# Reshaping a nanobody against Csx16

The starting design is a nanobody with this sequence: QVQLVETGGGLVQAGGSLRLSCAASGNILSIYSSGWYRQAPGKQRELVAAIYDSGNTDYADSVQGRFTISRDNAKNAVYLQMNSLTPEDTAVYFCNALIRDSSNRDTLRPYWGQGTQVTVSS

Its target is the CRISPR-associated protein Csx16 from Betaproteobacteria: MKTYLITRHPGAVAWFQQQGIQIDQHLPHLNAAQIAPQDKVYGSLPIHLAAQICAIGAEYWHLSLDMPPQLRGQELSATQLNTINARLERFVVTSP

In silico complex, binder last:
């Protein structure tokens, strides 16, 4: 079992570093071919990649935010992420 | 409603020991991961010890061999045993934790304690 952090946002990387979560590899983009059953993937994935890793048997833990419109498109620090309810939510994503 | 409460800080002579406790108050399912940080006046906050969801632990080089992080899942508590203390260990100690929500086992939320003072006199 390996753990991955998938994000291109430095503030998200910093946020994860503050949480005491073991991350074996941080990547800006997911290569689904390297994901194995029972792996954990944290971060932000496009829905179709989340479905692919769930189909493999990996867990997807999404970094969820209550993003107000005025902050969209901005680089946020770890501190700012906490002010907008940063949390991890596990999703099981499937294709029909 | 969920709070992390640190206890066990205080004044101790060099060479002494303290045990810090961090307990989650409120209705939670579990602590997923946790860590202890410290900050001395005029210095940046630094990681002291972490305990991961796997049960694996990590320590800052400056405390390796002297400090031990542990957890008691039944009590929803995390502990830091600090031995062989020196004045350089003087700081405010903060716990943090990623806590599994009582109403939704698939949500993990971050919490920080308010900190507890540790003062080591020479």
């Amino acid at each position: 079992m390996k753990t991955y952090l998938i994000t291109r946002h430095p503030g998200a990387v910093a946020w994860f570093q503050q949480q005491g979560i073991q991350i074996d590899q941080h990547l800006p983009h997911l290569n689904a071919a390297q994901i194995a059953p029972q792996d954990k993937v944290y971060g932000s994935l496009p829905i179709h990649l989340a479905a692919q890793i769930c189909a493999i048997g990996a867990e997807y833990w999404h970094l969820s935010l209550d993003m107000p419109p005025q902050l969209r498109g901005q680089e946020l620090s770890a501190t700012q992420l906490n002010t907008i309810n940063a949390r991890l939510e596990r999703f099981v994503v499937t294709s029909p | 409603q969920v709070q992390l409460v640190e206890t066990g800080g205080g004044l101790v002579q060099a060479g002494g020991s303290l045990r810090l406790s961090c307990a989650a108050s409120g209705n939670i399912l579990s602590i997923y991961s946790s860590g202890w940080y410290r900050q001395a006046p005029g210095k940046q906050r630094e990681l002291v010890a972490a305990i991961y969801d796997s049960g694996n632990t990590d320590y800052a080089d400056s405390v390796q061999g002297r400090f031990t992080i542990s957890r008691d899942n039944a009590k929803n508590a995390v502990y830091l045993q600090m031995n062989s203390l020196t004045p350089e260990d003087t700081a405010v100690y903060f716990c943090n934790a990623l806590i599994r929500d009582s109403s939704n086992r698939d949500t993990l939320r971050p919490y920080w304690g308010q900190g507890t003072q540790v003062t080591v006199s020479s």

Nothing here is measured: every structure and every effect on binding is a model's prediction. Numbering is sequential along each chain, not by antibody convention.

The nanobody's third binding loop, CDR3, lies along a target strand, where its Asp106 and Leu108 make backbone hydrogen bonds with target Arg90 and Leu88. Binder Ser33, Tyr52, Ser54, Asn96 and Leu98 meet the helix end and loop spanning target Gln18 to Gln22, while binder Tyr32 and Asp53 hold target Lys40.

Each round changes the incumbent, the best nanobody so far.

## Round 1: asparagine in place of Ser33

How does a longer polar side chain fare in CDR1?

Result: Computed binding goes down sharply. Serine hydrogen-bonds to the backbone of target Gln19, whereas asparagine only grazes the adjoining loop, and binder Tyr52 loses contact with target Ile21.

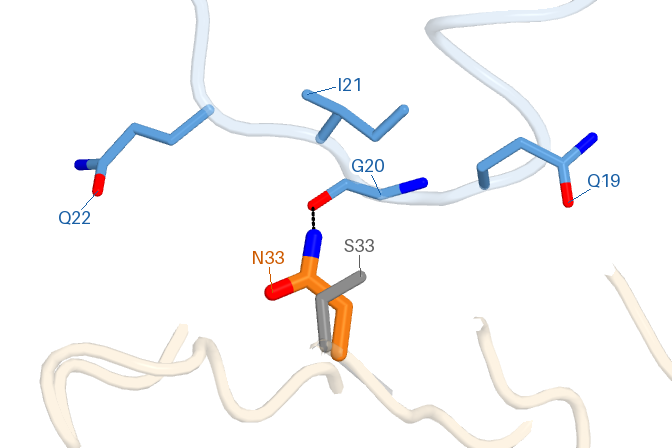
Asparagine (orange) in place of Ser33 (gray), with target Gln19 to Gln22 (blue). Throughout, dashed lines are the polar contacts of just the one model drawn; the text goes by what most predictions agree on, which may be fewer bonds.

## Round 2: lysine in place of Asp58, valine in place of Thr107

What follows from reversing a CDR2 charge and removing a CDR3 hydroxyl?

Result: The pair is predicted to improve binding and gives a new incumbent. Position 58 has no lasting target contact before or after, and valine, like threonine, merely brushes the target strand. At target Gln18, binder Tyr37 gains packing while binder Asn96 loses a hydrogen bond. These contacts leave the gain unexplained, and neither change can be credited alone.

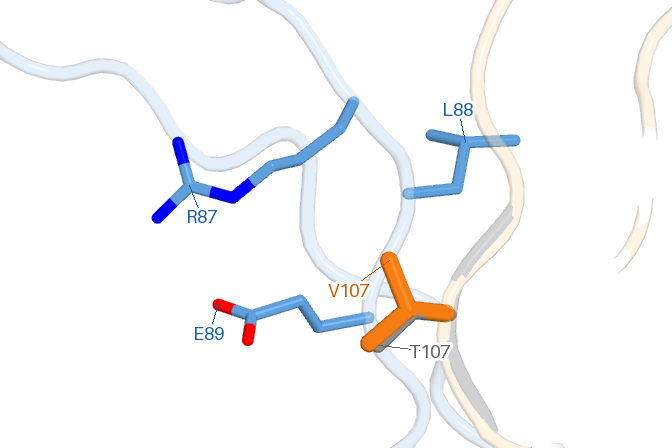
Valine in place of Thr107, with target Arg87, Leu88 and Glu89.

## Round 3: phenylalanine in place of Ser33, tyrosine in place of Asn96

Do two aromatic rings suit the end of the target helix?

Result: The calculation strongly disfavors them. Tyrosine still hydrogen-bonds to target Gln19, but phenylalanine offers only packing where serine bonds to the backbone of target Gln19 and Gly20. Binder Tyr37 and Tyr52 also lose packing, perhaps through crowding.

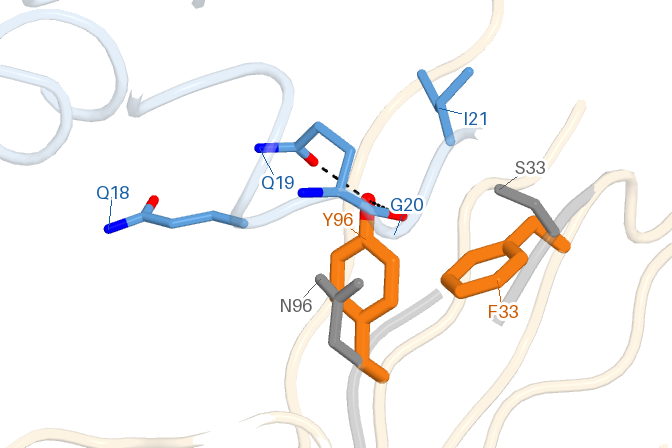
Phenylalanine in place of Ser33 and tyrosine in place of Asn96, with target Gln18 to Ile21.

## Round 4: leucine in place of Asp106

Can a nonpolar side chain of similar shape replace this CDR3 acid?

Result: The change is predicted to destabilize the complex severely. Aspartate holds target Arg90 through a salt bridge, packing and a backbone bond. With leucine, no reliable pose emerges, which suggests that the charge pair anchors the loop.

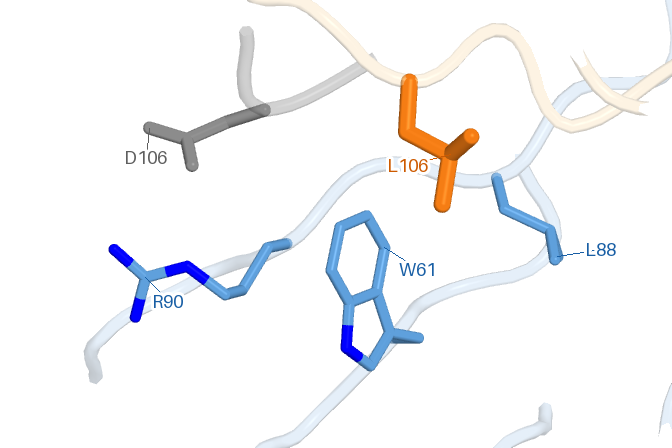
Leucine in place of Asp106, overlaid on the incumbent's pose, with target Trp61, Leu88 and Arg90.

## Round 5: aspartate in place of Ser34

What does a negative charge do at this CDR1 position?

Result: The variant underperforms badly in silico. Serine only skims target Gly20, and aspartate finds no steady partner. The damage may be indirect: binder Ser33 loses its bond to target Gly20, and binder Asp53 its salt bridge with target Lys40.

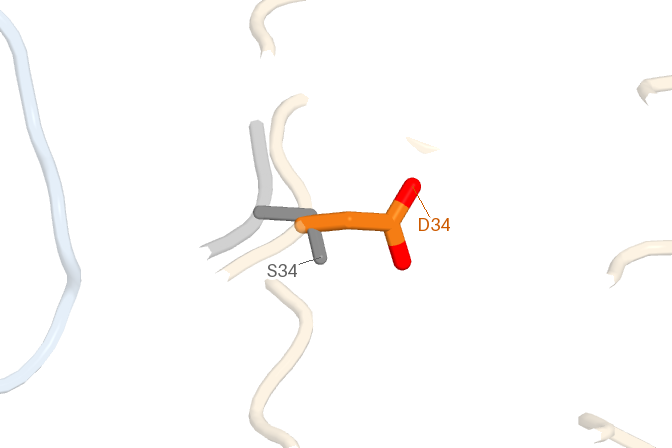
Aspartate in place of Ser34, with no target residue near enough to draw.

## Round 6: valine in place of Leu98

Does shortening this hydrophobic CDR3 residue matter?

Result: Computed binding is essentially unchanged, and the incumbent stays. Valine keeps leucine's contact with target Ile21 but gives up target Gln19, against which binder Pro110 now rests.

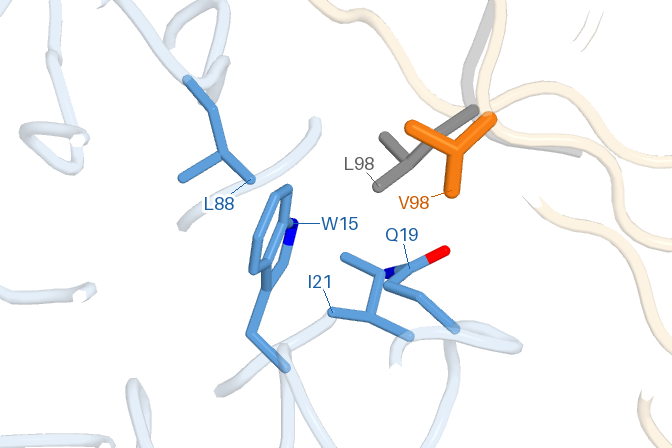
Valine in place of Leu98, with target Trp15, Gln19, Ile21 and Leu88.

## Round 7: threonine in place of Ser33, methionine in place of Pro110

How does an extra methyl in CDR1 combine with a flexible residue in CDR3?

Result: Together they are predicted to impair binding greatly. In the incumbent, serine bonds to the target backbone and proline lies against target Trp15. The variant cannot be placed with confidence, so the cause remains open.

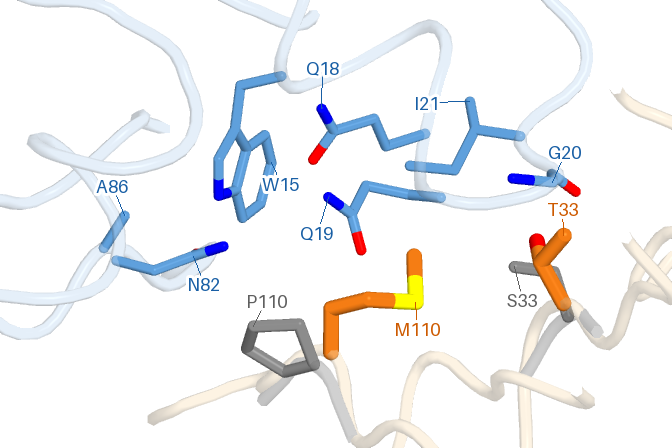
Threonine in place of Ser33 and methionine in place of Pro110, overlaid on the incumbent's pose, with target residues including Trp15, Gln19 and Gly20.

## Round 8: leucine in place of Asn96

What happens when this CDR3 amide becomes a hydrocarbon?

Result: Computed binding goes down. Leucine nestles against target Gln18 and Gln19 but lacks asparagine's hydrogen bond to the latter. That loss plausibly outweighs a bond gained between binder Ser54 and target Gln22.

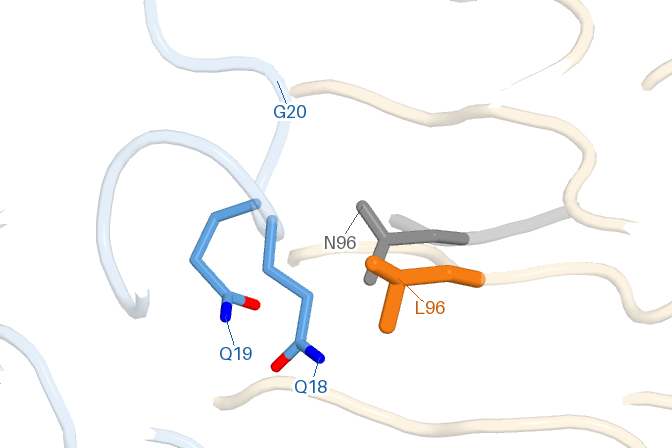
Leucine in place of Asn96, with target Gln18, Gln19 and Gly20.

## Round 9: asparagine in place of Ser33

How does this change fare now that the binder carries Lys58 and Val107?

Result: It is again heavily disfavored by the calculation. This time asparagine keeps serine's bonds to the backbone of target Gln19 and Gly20, so the contacts do not explain the drop.

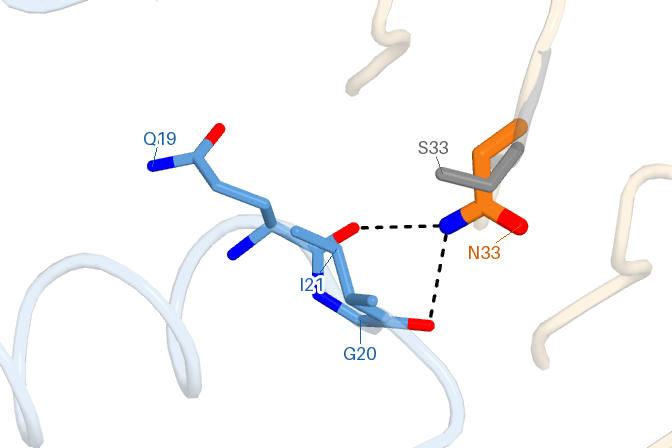
Asparagine in place of Ser33, with target Gln19, Gly20 and Ile21.

## Round 10: tyrosine in place of Leu108

Is an aromatic ring a match for target Trp61?

Result: The complex is predicted to be much less stable. Tyrosine retains contact with target Trp61 and the backbone bond to target Leu88, but loses leucine's packing against Leu88. The salt bridge from binder Asp106 to target Arg90 also breaks, suggesting that the ring disturbs the fit of CDR3.

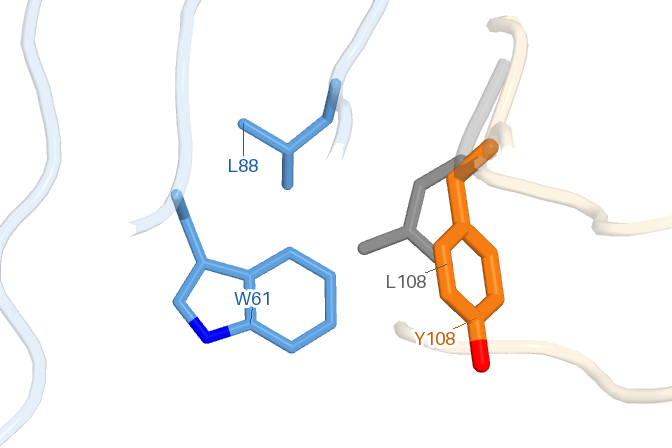
Tyrosine in place of Leu108, with target Trp61 and Leu88.

## Round 11: alanine in place of Leu98

What if this side chain shrinks to a methyl?

Result: Computed binding falls steeply. Like valine, alanine keeps target Ile21 and loses target Gln19, though here binder Asp106 also stops packing against target Arg90. Since valine is tolerated, the position probably needs some minimum hydrophobic bulk.

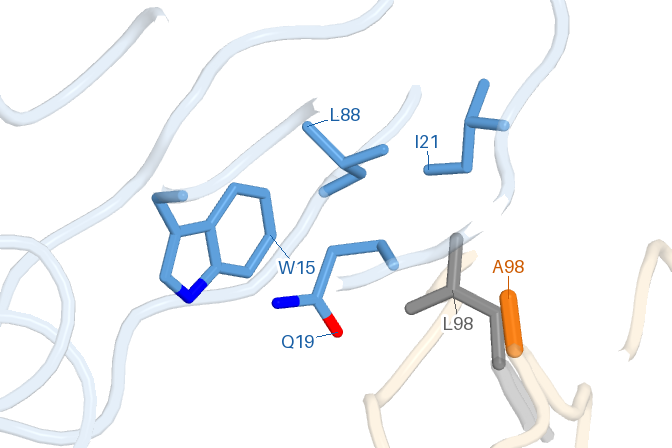
Alanine in place of Leu98, with target Trp15, Gln19, Ile21 and Leu88.

## Round 12: leucine in place of Tyr52

How does CDR2 fare with a smaller, aliphatic side chain?

Result: The variant outperforms in silico and becomes the incumbent. Leucine keeps tyrosine's contacts with target Gly20 and Gln22, while binder Asp53 takes over target Ile21 and gains a backbone bond to Gly20. A closer approach by CDR2 may outweigh the hydrogen bonds lost by binder Ser33 and Tyr37.

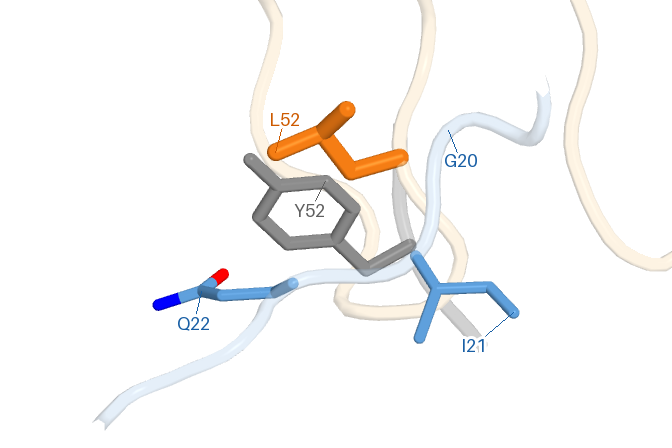
Leucine in place of Tyr52, with target Gly20, Ile21 and Gln22.

## Round 13: leucine in place of Asp106

With Leu52 in the binder, what does removing this charge do?

Result: Once more, it is predicted to impair binding severely. Leucine cannot form aspartate's salt bridge with target Arg90, and the pose is again uncertain, supporting an anchoring role for the acid.

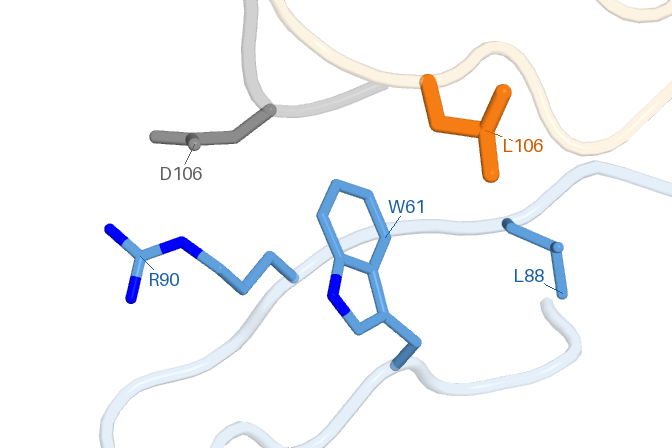
Leucine in place of Asp106, overlaid on the incumbent's pose, with target Trp61, Leu88 and Arg90.

## Round 14: leucine in place of Ser54, threonine in place of Arg109

What comes of a greasier CDR2 and less positive charge beside target Arg87?

Result: The calculation disfavors the pair by a wide margin. Leucine trades a hydrogen bond with target Gln22 for contact with target Met1. Threonine removes the like charge near Arg87, but also the packing against it and a hydrogen bond to target Asn85. Either change could be responsible.

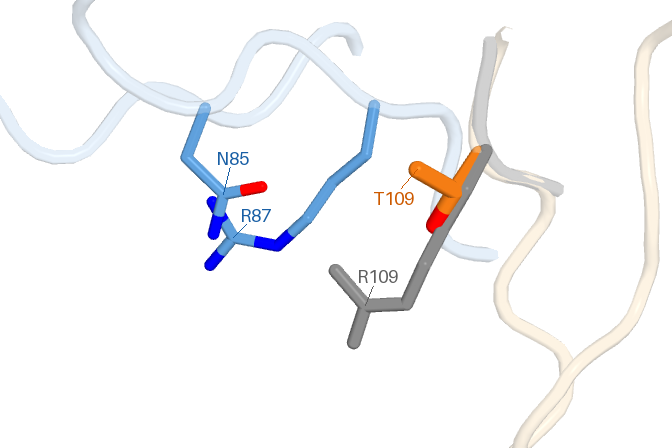
Threonine in place of Arg109, with target Asn85 and Arg87.

## Round 15: threonine in place of Asn96, methionine in place of Leu108

How does CDR3 respond when polar replaces polar and nonpolar replaces nonpolar?

Result: This design greatly underperforms in silico. Methionine preserves leucine's contacts, whereas threonine loses asparagine's bond to the backbone of target Gln18. Binder Tyr32 also loses its bond to target Tyr42. Position 96 is a plausible cause, but neither change is tested alone.

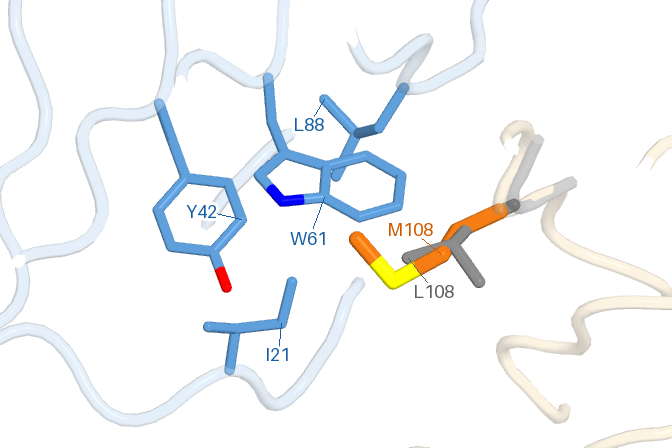
Methionine in place of Leu108, with target Ile21, Tyr42, Trp61 and Leu88.

## Round 16: glutamate in place of Ser33

How does a long, acidic side chain fare here?

Result: Computed binding goes up, making this the incumbent. The pose shifts: serine meets target Gln19 and Gly20, whereas glutamate lies against target Gln22 and bonds to its backbone. Binder Tyr32 exchanges its bond to target Tyr42 for packing against target Lys40 and Trp61, and binder Tyr37 replaces Asp53 in bonding to target Gly20. The gain likely reflects this whole rearrangement.

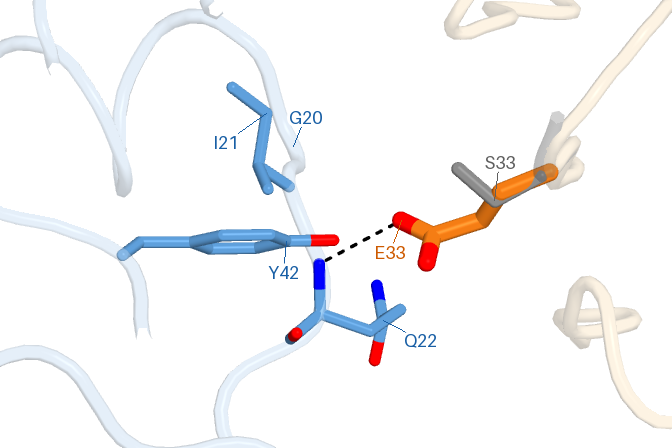
Glutamate in place of Ser33, with the old binder overlaid on the new pose, beside target Gly20, Ile21, Gln22 and Tyr42.

## The final design

The best design overall is this nanobody: QVQLVETGGGLVQAGGSLRLSCAASGNILSIYESGWYRQAPGKQRELVAAILDSGNTKYADSVQGRFTISRDNAKNAVYLQMNSLTPEDTAVYFCNALIRDSSNRDVLRPYWGQGTQVTVSS

It carries Glu33, Leu52, Lys58 and Val107, and is predicted to bind far better than the start, through a confidently modelled interface. Its Lys58, initially without a partner, now forms a salt bridge with target Asp24.

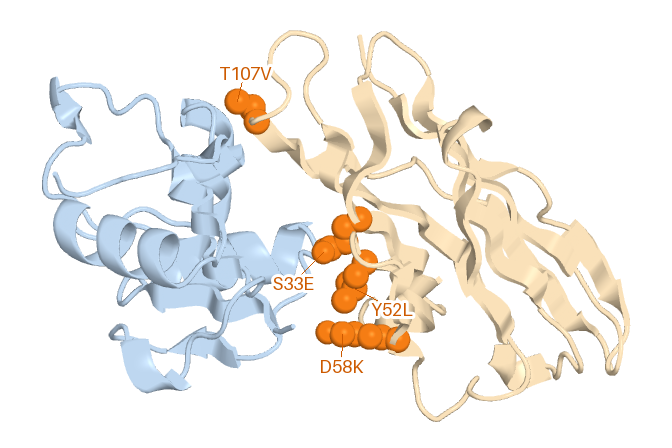
The final complex, with the target pale blue, the binder pale orange and the side chains that differ from the start as orange spheres.

## What Csx16 wants from a binder

Along the target strand, the predictions favor backbone pairing with CDR3, supported by aspartate at binder position 106 for target Arg90 and leucine at 108 for target Trp61. Binder Arg109 bonds to target Asn85 despite a nearby like charge, and binder Pro110 covers target Trp15, though neither is changed alone.

Around the target helix end and loop, they favor a hydrogen-bonding asparagine at binder position 96, a medium hydrophobic residue at 98 for target Ile21, and leucine over tyrosine at 52. Binder Tyr32 and Asp53 engage target Lys40. Position 33 follows no simple size rule: serine beats asparagine, yet glutamate beats serine with a shifted pose.

The predictions argue against leucine at binder positions 96 or 106, alanine at 98, tyrosine at 108, aspartate at 34, and aromatic rings at 33 and 96 together.